Q: The target is a TraI domain-containing protein from Pseudomonas aeruginosa.

Target sequence: MFQLLSWISRKPSPSQLTKAAPGGFLPPLSSMELLGTPRRRQLLENIWQRASLSKQQFEEIYRRPLANYAELVQQLPASENHHHAHPGGMIDHGLEIVAYALKVRQTYLLPIGAAPESQSAQAEAWSAAAAYGALAHDIGKIVVDLQVELQDGSTWHPWNGPINQPYRFKYVKSREYLRIPRHSDTQPTLIRTPVPRSFGQA

Starting binder sequence: MILDKYYKELEKEIKKFGKKLGLPDDFVDFLVKFMISLIETLIDIFGKTEEQQEELASVVFSAFKTPLKRQFKKHYDD

Structure prediction before any mutation:
């Protein structure tokens, strides 16, 4: 088990899910809530289908660590890829990276001269390492590129553990990304996606 | 089944990486522990012999050193 992510093992209190507070603060969500959207469920299914793992291995290598990752990064945007500079972009980008690493595993990782059983294990290990290395890199970028403020006024960092109170965020040198939908339910085309959906076509 | 030579080299590389990007020491420590835990988890799941464990550690270390963002962009931004 990924030991550094184990601080998330404490289940969040079954506190009510508060709606957006004035000032653009977002409630922290559970991994079930965060990963439960139709798109994220499809990405997780793709990851499951592409992995050549037992159900127990998949749980240990992907499902549980990705649930912990989701609770860590919450609805934060990805800082490096403007295609995911939207709330929840870190999760969407992260799931897409994992799915992609598994796809290229089948075409890139050549045997290092090992027996066939070792080649299969090495391919699975490679894709997990490549995926989680990329996720760790992205967490490092948000440490530098984002300011995450908790409702009590303190600053959040990933090494503090999962976000456990309402929070908001902005890019350090950019205009604010805290968007509070103030348009009616008949939203005109004024909501232009600032993030292209290029990866969503997978 | 600790592979101390890989862990020591991995820590050195992560500290060098963090220094280049100006990352806080707390985040660098987070990365070191995370990557060691990843290696140990994958070795525990797949490494049945000491030889396999050493091969897996080498594979994981190589994957971490790969410029993953560049690889991802190459195949994603087509």

A: All structures and outcomes here are computed predictions, not measurements.

Q: The first candidate puts threonine in place of binder Ser37 and alanine in place of Leu42. On the target, the serine touches Phe2 and hydrogen-bonds to the Gln3 backbone, while the leucine meets Ile61, Ala125 and Ala128. Would it beat the starting design, our reference?

A: Probably not; it is predicted to fall far short, with no reliable binding pose. Alanine may leave a hydrophobic gap, but the two effects cannot be separated.

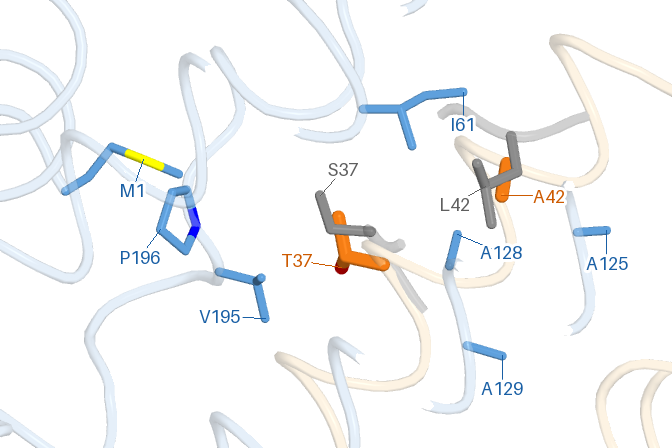
Threonine in place of Ser37 and alanine in place of Leu42 near target Ile61, Ala125 and Ala128, with old side chains gray, new ones orange and target residues blue. Only one of the repeated predictions is pictured each time, with dashes for its possible hydrogen bonds; the text follows the consensus of the predictions, so the two can differ.

Q: Take valine in place of Phe30, which touches target Leu4 and Trp7, and tyrosine in place of Val59, which touches target Gln122 and Trp126. Would the binder lose grip?

A: Yes, its predicted grip loosens greatly, and its placement becomes uncertain. Valine may cover too little surface, or tyrosine may crowd its neighbors.

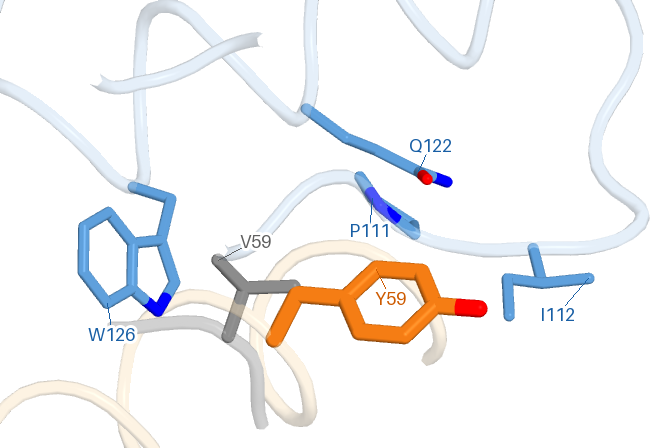
Tyrosine in place of Val59, near target Gln122 and Trp126.

Q: How would binding shift with arginine in place of Phe46 and valine in place of Tyr76? The phenylalanine lies against target Leu53, Ile61, Ala121 and Glu124; the tyrosine has no lasting contact.

A: It is predicted to weaken sharply, and no dependable pose emerges. A charge in that largely nonpolar patch is a plausible cause, though arginine is not tested alone.

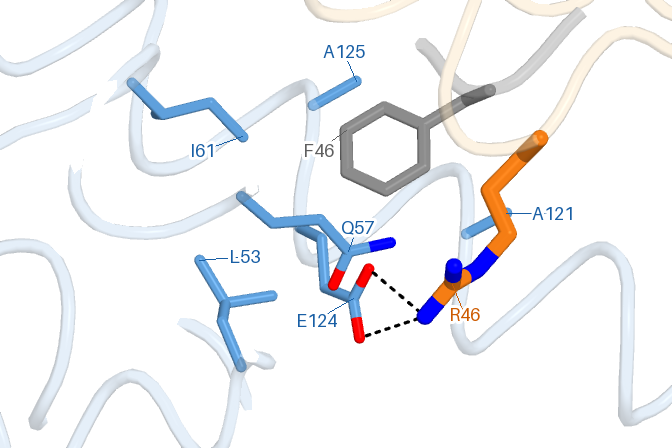
Arginine in place of Phe46, near target Leu53, Ile61, Ala121 and Glu124.

Q: Would methionine in place of Pro24, a binder loop residue resting on target Trp159, beat the reference?

A: Probably not; modelled binding is far weaker. Methionine still reaches Trp159, but the binder shifts and its Leu56 leaves target Gln122. Proline's rigidity may help shape the loop before the second helix.

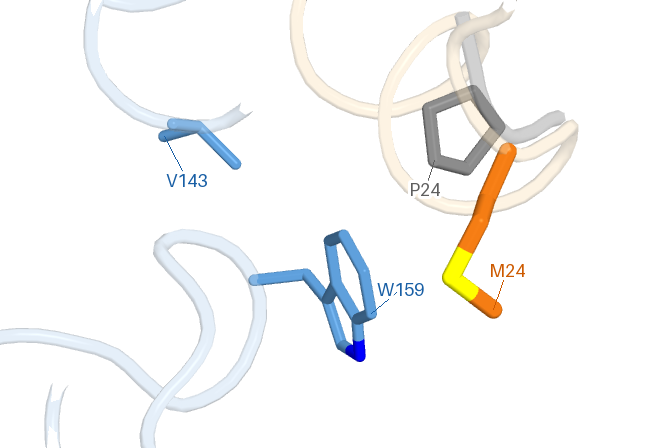
Methionine in place of Pro24, near target Val143 and Trp159.

Q: Pro67, in the binder's third helix, has no stable target contact. Would valine in place of Pro67 loosen the grip?

A: No, the predicted grip tightens, and this becomes the reference. Valine settles against target Ala130, Gly133 and Ala134. The pose adjusts, bringing binder Phe30 to target Ile139 and binder Lys33 to target Trp7, while some other contacts lapse. Those small target residues probably leave room for a branched hydrophobic group, and removing proline may also steady the helix.

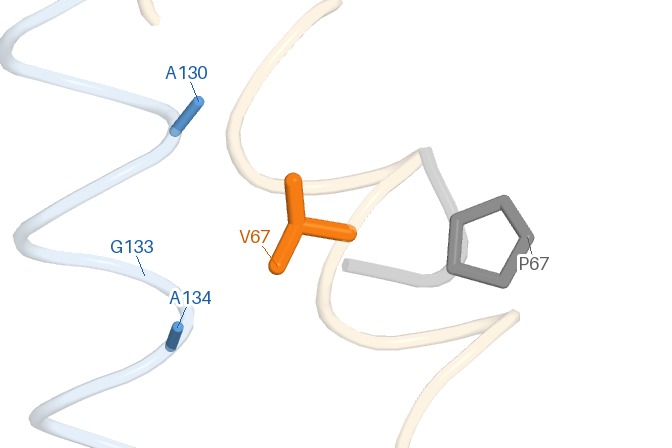
Valine in place of Pro67, near target Ala130, Gly133 and Ala134.

Q: How would binding respond to arginine in place of Phe30 and phenylalanine in place of Glu40? Phe30 now touches target Trp7, Ile8 and Ile139, and Glu40 touches target Phe2.

A: It is expected to weaken greatly. In an altered pose, arginine hydrogen-bonds to the backbone of target Trp159, and the new phenylalanine finds no steady partner. That bond probably cannot replace the lost hydrophobic packing.

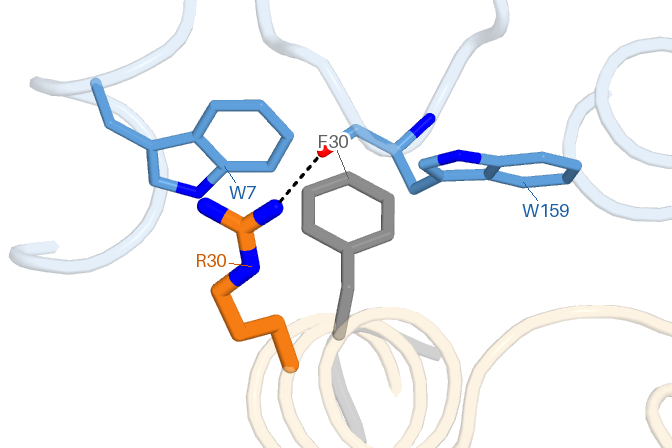
Arginine in place of Phe30, near target Trp7 and Trp159, with the old binder overlaid on the new pose.

Q: Would histidine in place of Phe30, alone and facing that same patch, outdo the reference?

A: Probably not; the prediction is far worse. Histidine makes no lasting contact, the binder moves, and its Lys33 and Phe34 leave target Trp7 and Leu5, respectively. Together with the valine and arginine candidates, this suggests the site needs both bulk and hydrophobicity, which a small polar ring cannot supply.

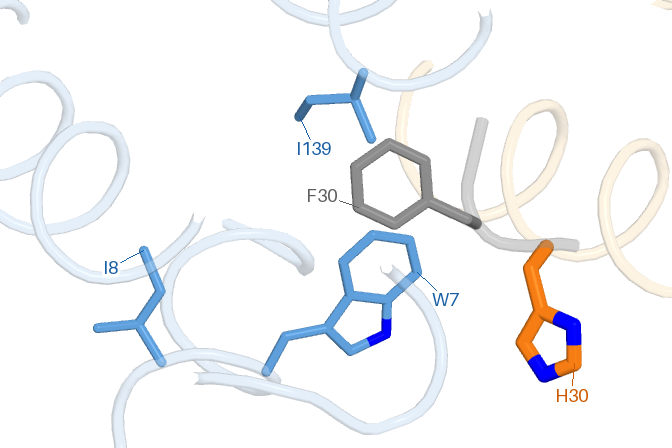
Histidine in place of Phe30, near target Trp7, Ile8 and Ile139.

Q: Consider tyrosine in place of Phe27, which meets target Ile139, Gly140 and Trp159, with methionine in place of Leu56, which meets target Ala121. Would the grip slacken?

A: No, the predicted grip stays about the same, so the reference stands. Tyrosine adds target Val143 and hydrogen bonds to the backbone of Ala136 and Gly140; methionine adds target Ala125. The cost of taking a hydroxyl out of water may cancel the gain.

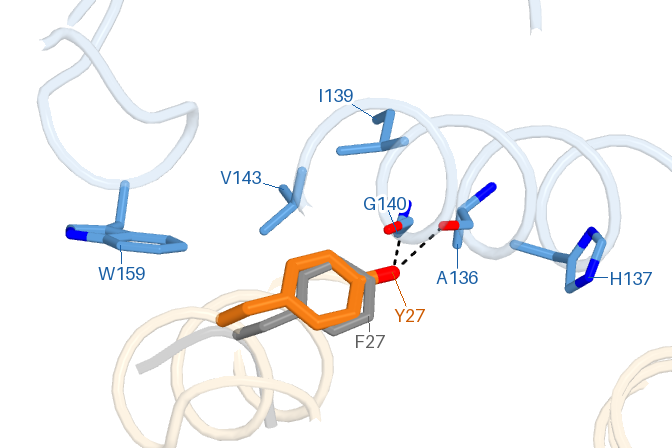
Tyrosine in place of Phe27, near target Ala136, Ile139, Gly140 and Trp159.

Q: What happens with methionine in place of Asp26, which touches target Trp159, and aspartate in place of His75, which touches target Lys141?

A: Modelled binding hardly shifts, and neither is kept here. Both new residues retain those partners, and aspartate adds a hydrogen bond to target His137. The effects may be small or may offset each other.

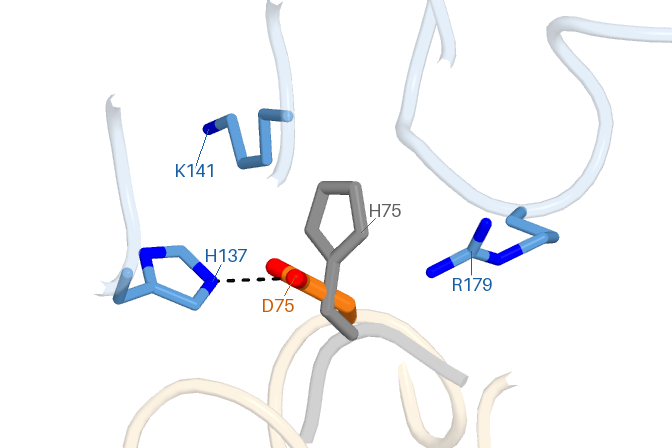
Aspartate in place of His75, near target His137 and Lys141.

Q: Would lysine in place of Thr41 and histidine in place of Ile45 beat the reference? On the target, the threonine grazes Phe2, Gln3, Leu4 and Glu60, and the isoleucine rests on Gln57, Glu60 and Ile61.

A: Probably not; predicted binding falls far short. Histidine hydrogen-bonds to Glu60, but lysine holds no contact, and the pose changes, separating binder Phe30 from target Trp7 and Ile139. Larger polar groups here may unseat the second helix.

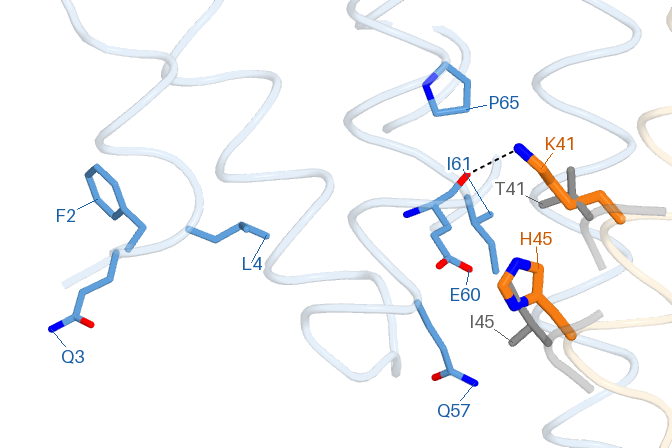
Histidine in place of Ile45 and lysine in place of Thr41, near target Leu4, Gln57, Glu60 and Ile61.

Q: Would the binder lose grip with only threonine in place of Ile45, against that same target helix?

A: Yes, its computed grip loosens greatly. Threonine keeps target Gln57 and Ile61 but loses Glu60, and neighboring contacts rearrange. It branches like isoleucine but is shorter and polar, so nonpolar reach probably matters here.

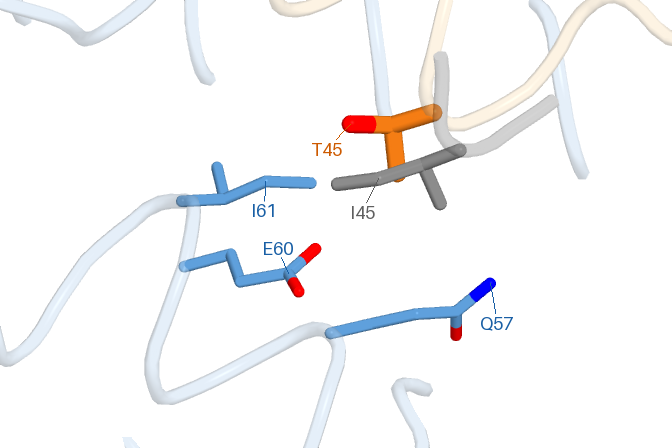
Threonine in place of Ile45, near target Gln57, Glu60 and Ile61.

Q: How would binding change with threonine in place of Ser37, now against target Trp7, and isoleucine in place of Phe72, against target His137?

A: It is predicted to weaken. Threonine touches target Leu4 and hydrogen-bonds to Trp7, but isoleucine makes no steady contact. Losing the ring against His137 may outweigh the gains, although threonine, present in the first candidate too, could share the blame.

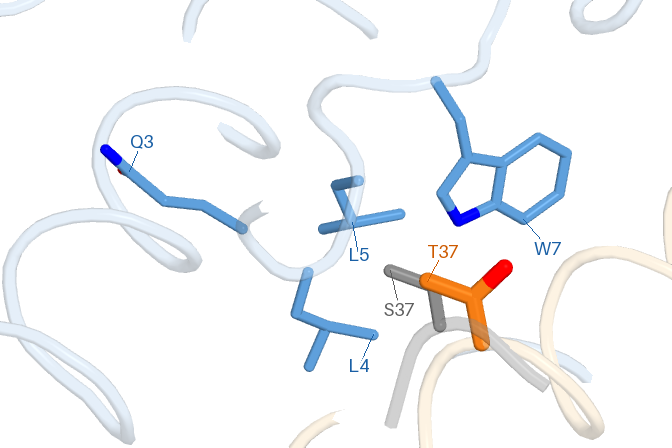
Threonine in place of Ser37, near target Leu4 and Trp7.

Q: Binder Lys33 and Ser37 both lean on target Trp7. Would valine in place of Lys33 and tryptophan in place of Ser37 surpass the reference?

A: Probably not; expected binding is much weaker. Valine loses contact, tryptophan meets target Pro65 instead, and the repositioned binder gives up packing on target Leu4 and Leu5. Tryptophan may be too bulky for serine's spot.

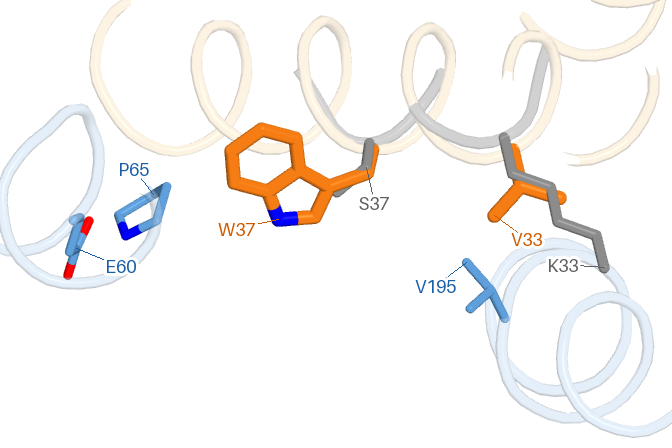
Tryptophan in place of Ser37 and valine in place of Lys33, with target Glu60, Pro65 and Val195 and the old binder overlaid on the new pose.

Q: Would leucine in place of Gln71, which touches target His137, cost any grip?

A: No, the modelled grip is about equal, and the reference stays. Leucine keeps His137 and adds target Ala134, which suggests that a polar or nonpolar side chain can serve here.

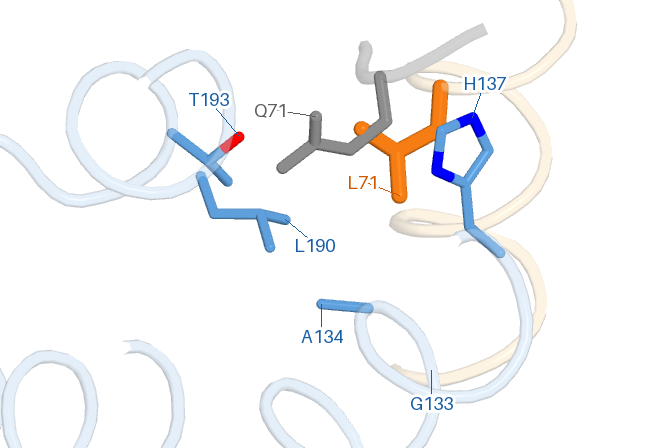
Leucine in place of Gln71, near target Ala134 and His137.

Q: How would binding shift with isoleucine in place of Leu38 and leucine in place of Phe64? Leu38 contacts target Leu4, Ala128, Ala129 and Tyr132, and Phe64 contacts target Gly133.

A: It is predicted to strengthen, and both substitutions enter the reference. Isoleucine keeps those partners except Ala128, and the new leucine sits on Ala129. Binder Leu42 gains target Ala128 and Ala129, and binder Phe46 regains target Leu53. The pair may fit this alanine-rich helix more snugly, but those same gains appear in weaker candidates, so the contacts do not fully explain the result.

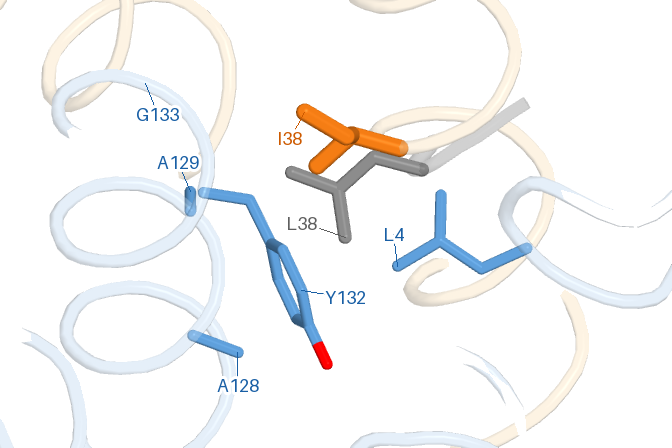
Isoleucine in place of Leu38, near target Leu4, Ala128, Ala129 and Tyr132.

Q: Now take leucine in place of Phe27 and aspartate in place of His75. The phenylalanine covers target Ile139, Gly140, Val143 and Trp159; the histidine only brushes target His137 and Lys141. Would this beat the reference?

A: Most likely, yes; predicted binding improves, making this the reference. Leucine keeps all but Ile139, while aspartate hydrogen-bonds to His137 and forms a salt bridge with Lys141. That charge pairing may help, but the earlier candidate with this aspartate only draws even, so neither substitution earns sole credit.

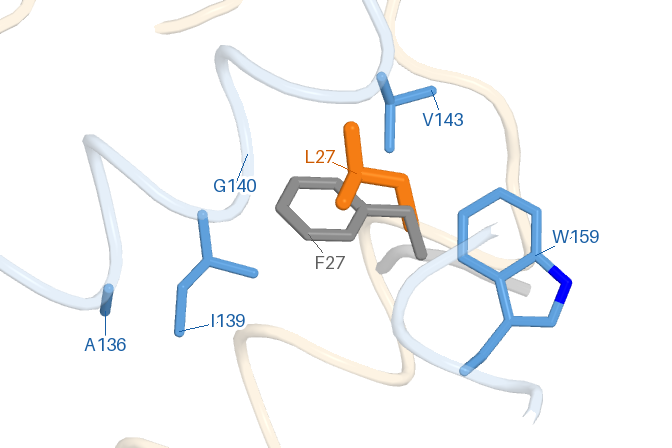
Leucine in place of Phe27, near target Gly140, Val143 and Trp159.

Q: Would the grip loosen with threonine in place of Ile45, which rests on target Gln57 and Ile61, and glycine in place of Gln71, which touches target His137?

A: Yes, it is predicted to loosen. Threonine keeps its partners, but glycine loses His137, binder Phe46 leaves Ile61, and the salt bridge to target Lys141 disappears. Threonine again probably offers too little nonpolar surface, and glycine may make the third helix floppier.

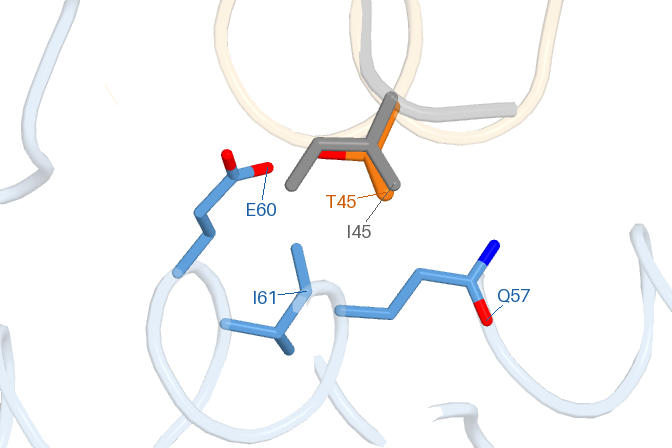
Threonine in place of Ile45, near target Gln57, Glu60 and Ile61.

Q: Which design is best overall?

A: The one with leucine in place of Phe27, isoleucine in place of Leu38, leucine in place of Phe64, valine in place of Pro67 and aspartate in place of His75. It is predicted to bind far better than the start, with a confidently modelled interface.

Its sequence: MILDKYYKELEKEIKKFGKKLGLPDDLVDFLVKFMISIIETLIDIFGKTEEQQEELASVVFSALKTVLKRQFKKDYDD

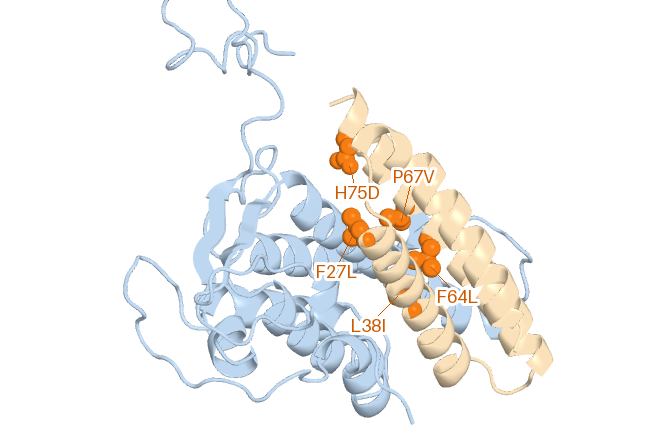
The whole final complex, with the target pale blue, the binder pale orange and side chains that differ from the start as orange spheres.

Q: What does this target want from a binder?

A: The predictions favor a hydrophobic face along the binder's second and third helices. Binder Phe30 covers target Trp7, Ile8 and Ile139; binder Phe34 meets target Leu5 and Tyr132; and binder Ile45 and Phe46 gather around target Ile61. Aliphatic side chains at binder positions 38, 42, 64 and 67 suit the target's alanine-rich stretch from Ala125 to Ala134, with Val67 the only gain shown in isolation. The favored design also sets Leu27 against target Val143 and Trp159, and an acidic Asp75 beside target His137 and Lys141.

The predictions argue against smaller or polar residues at binder positions 30 and 45, and for keeping the loop's Pro24. Less certainly, since these substitutions come in pairs, they discourage shrinking Leu42, charging position 46, crowding position 37 or removing the Phe72 ring. New hydrogen bonds do not appear to make up for lost hydrophobic packing.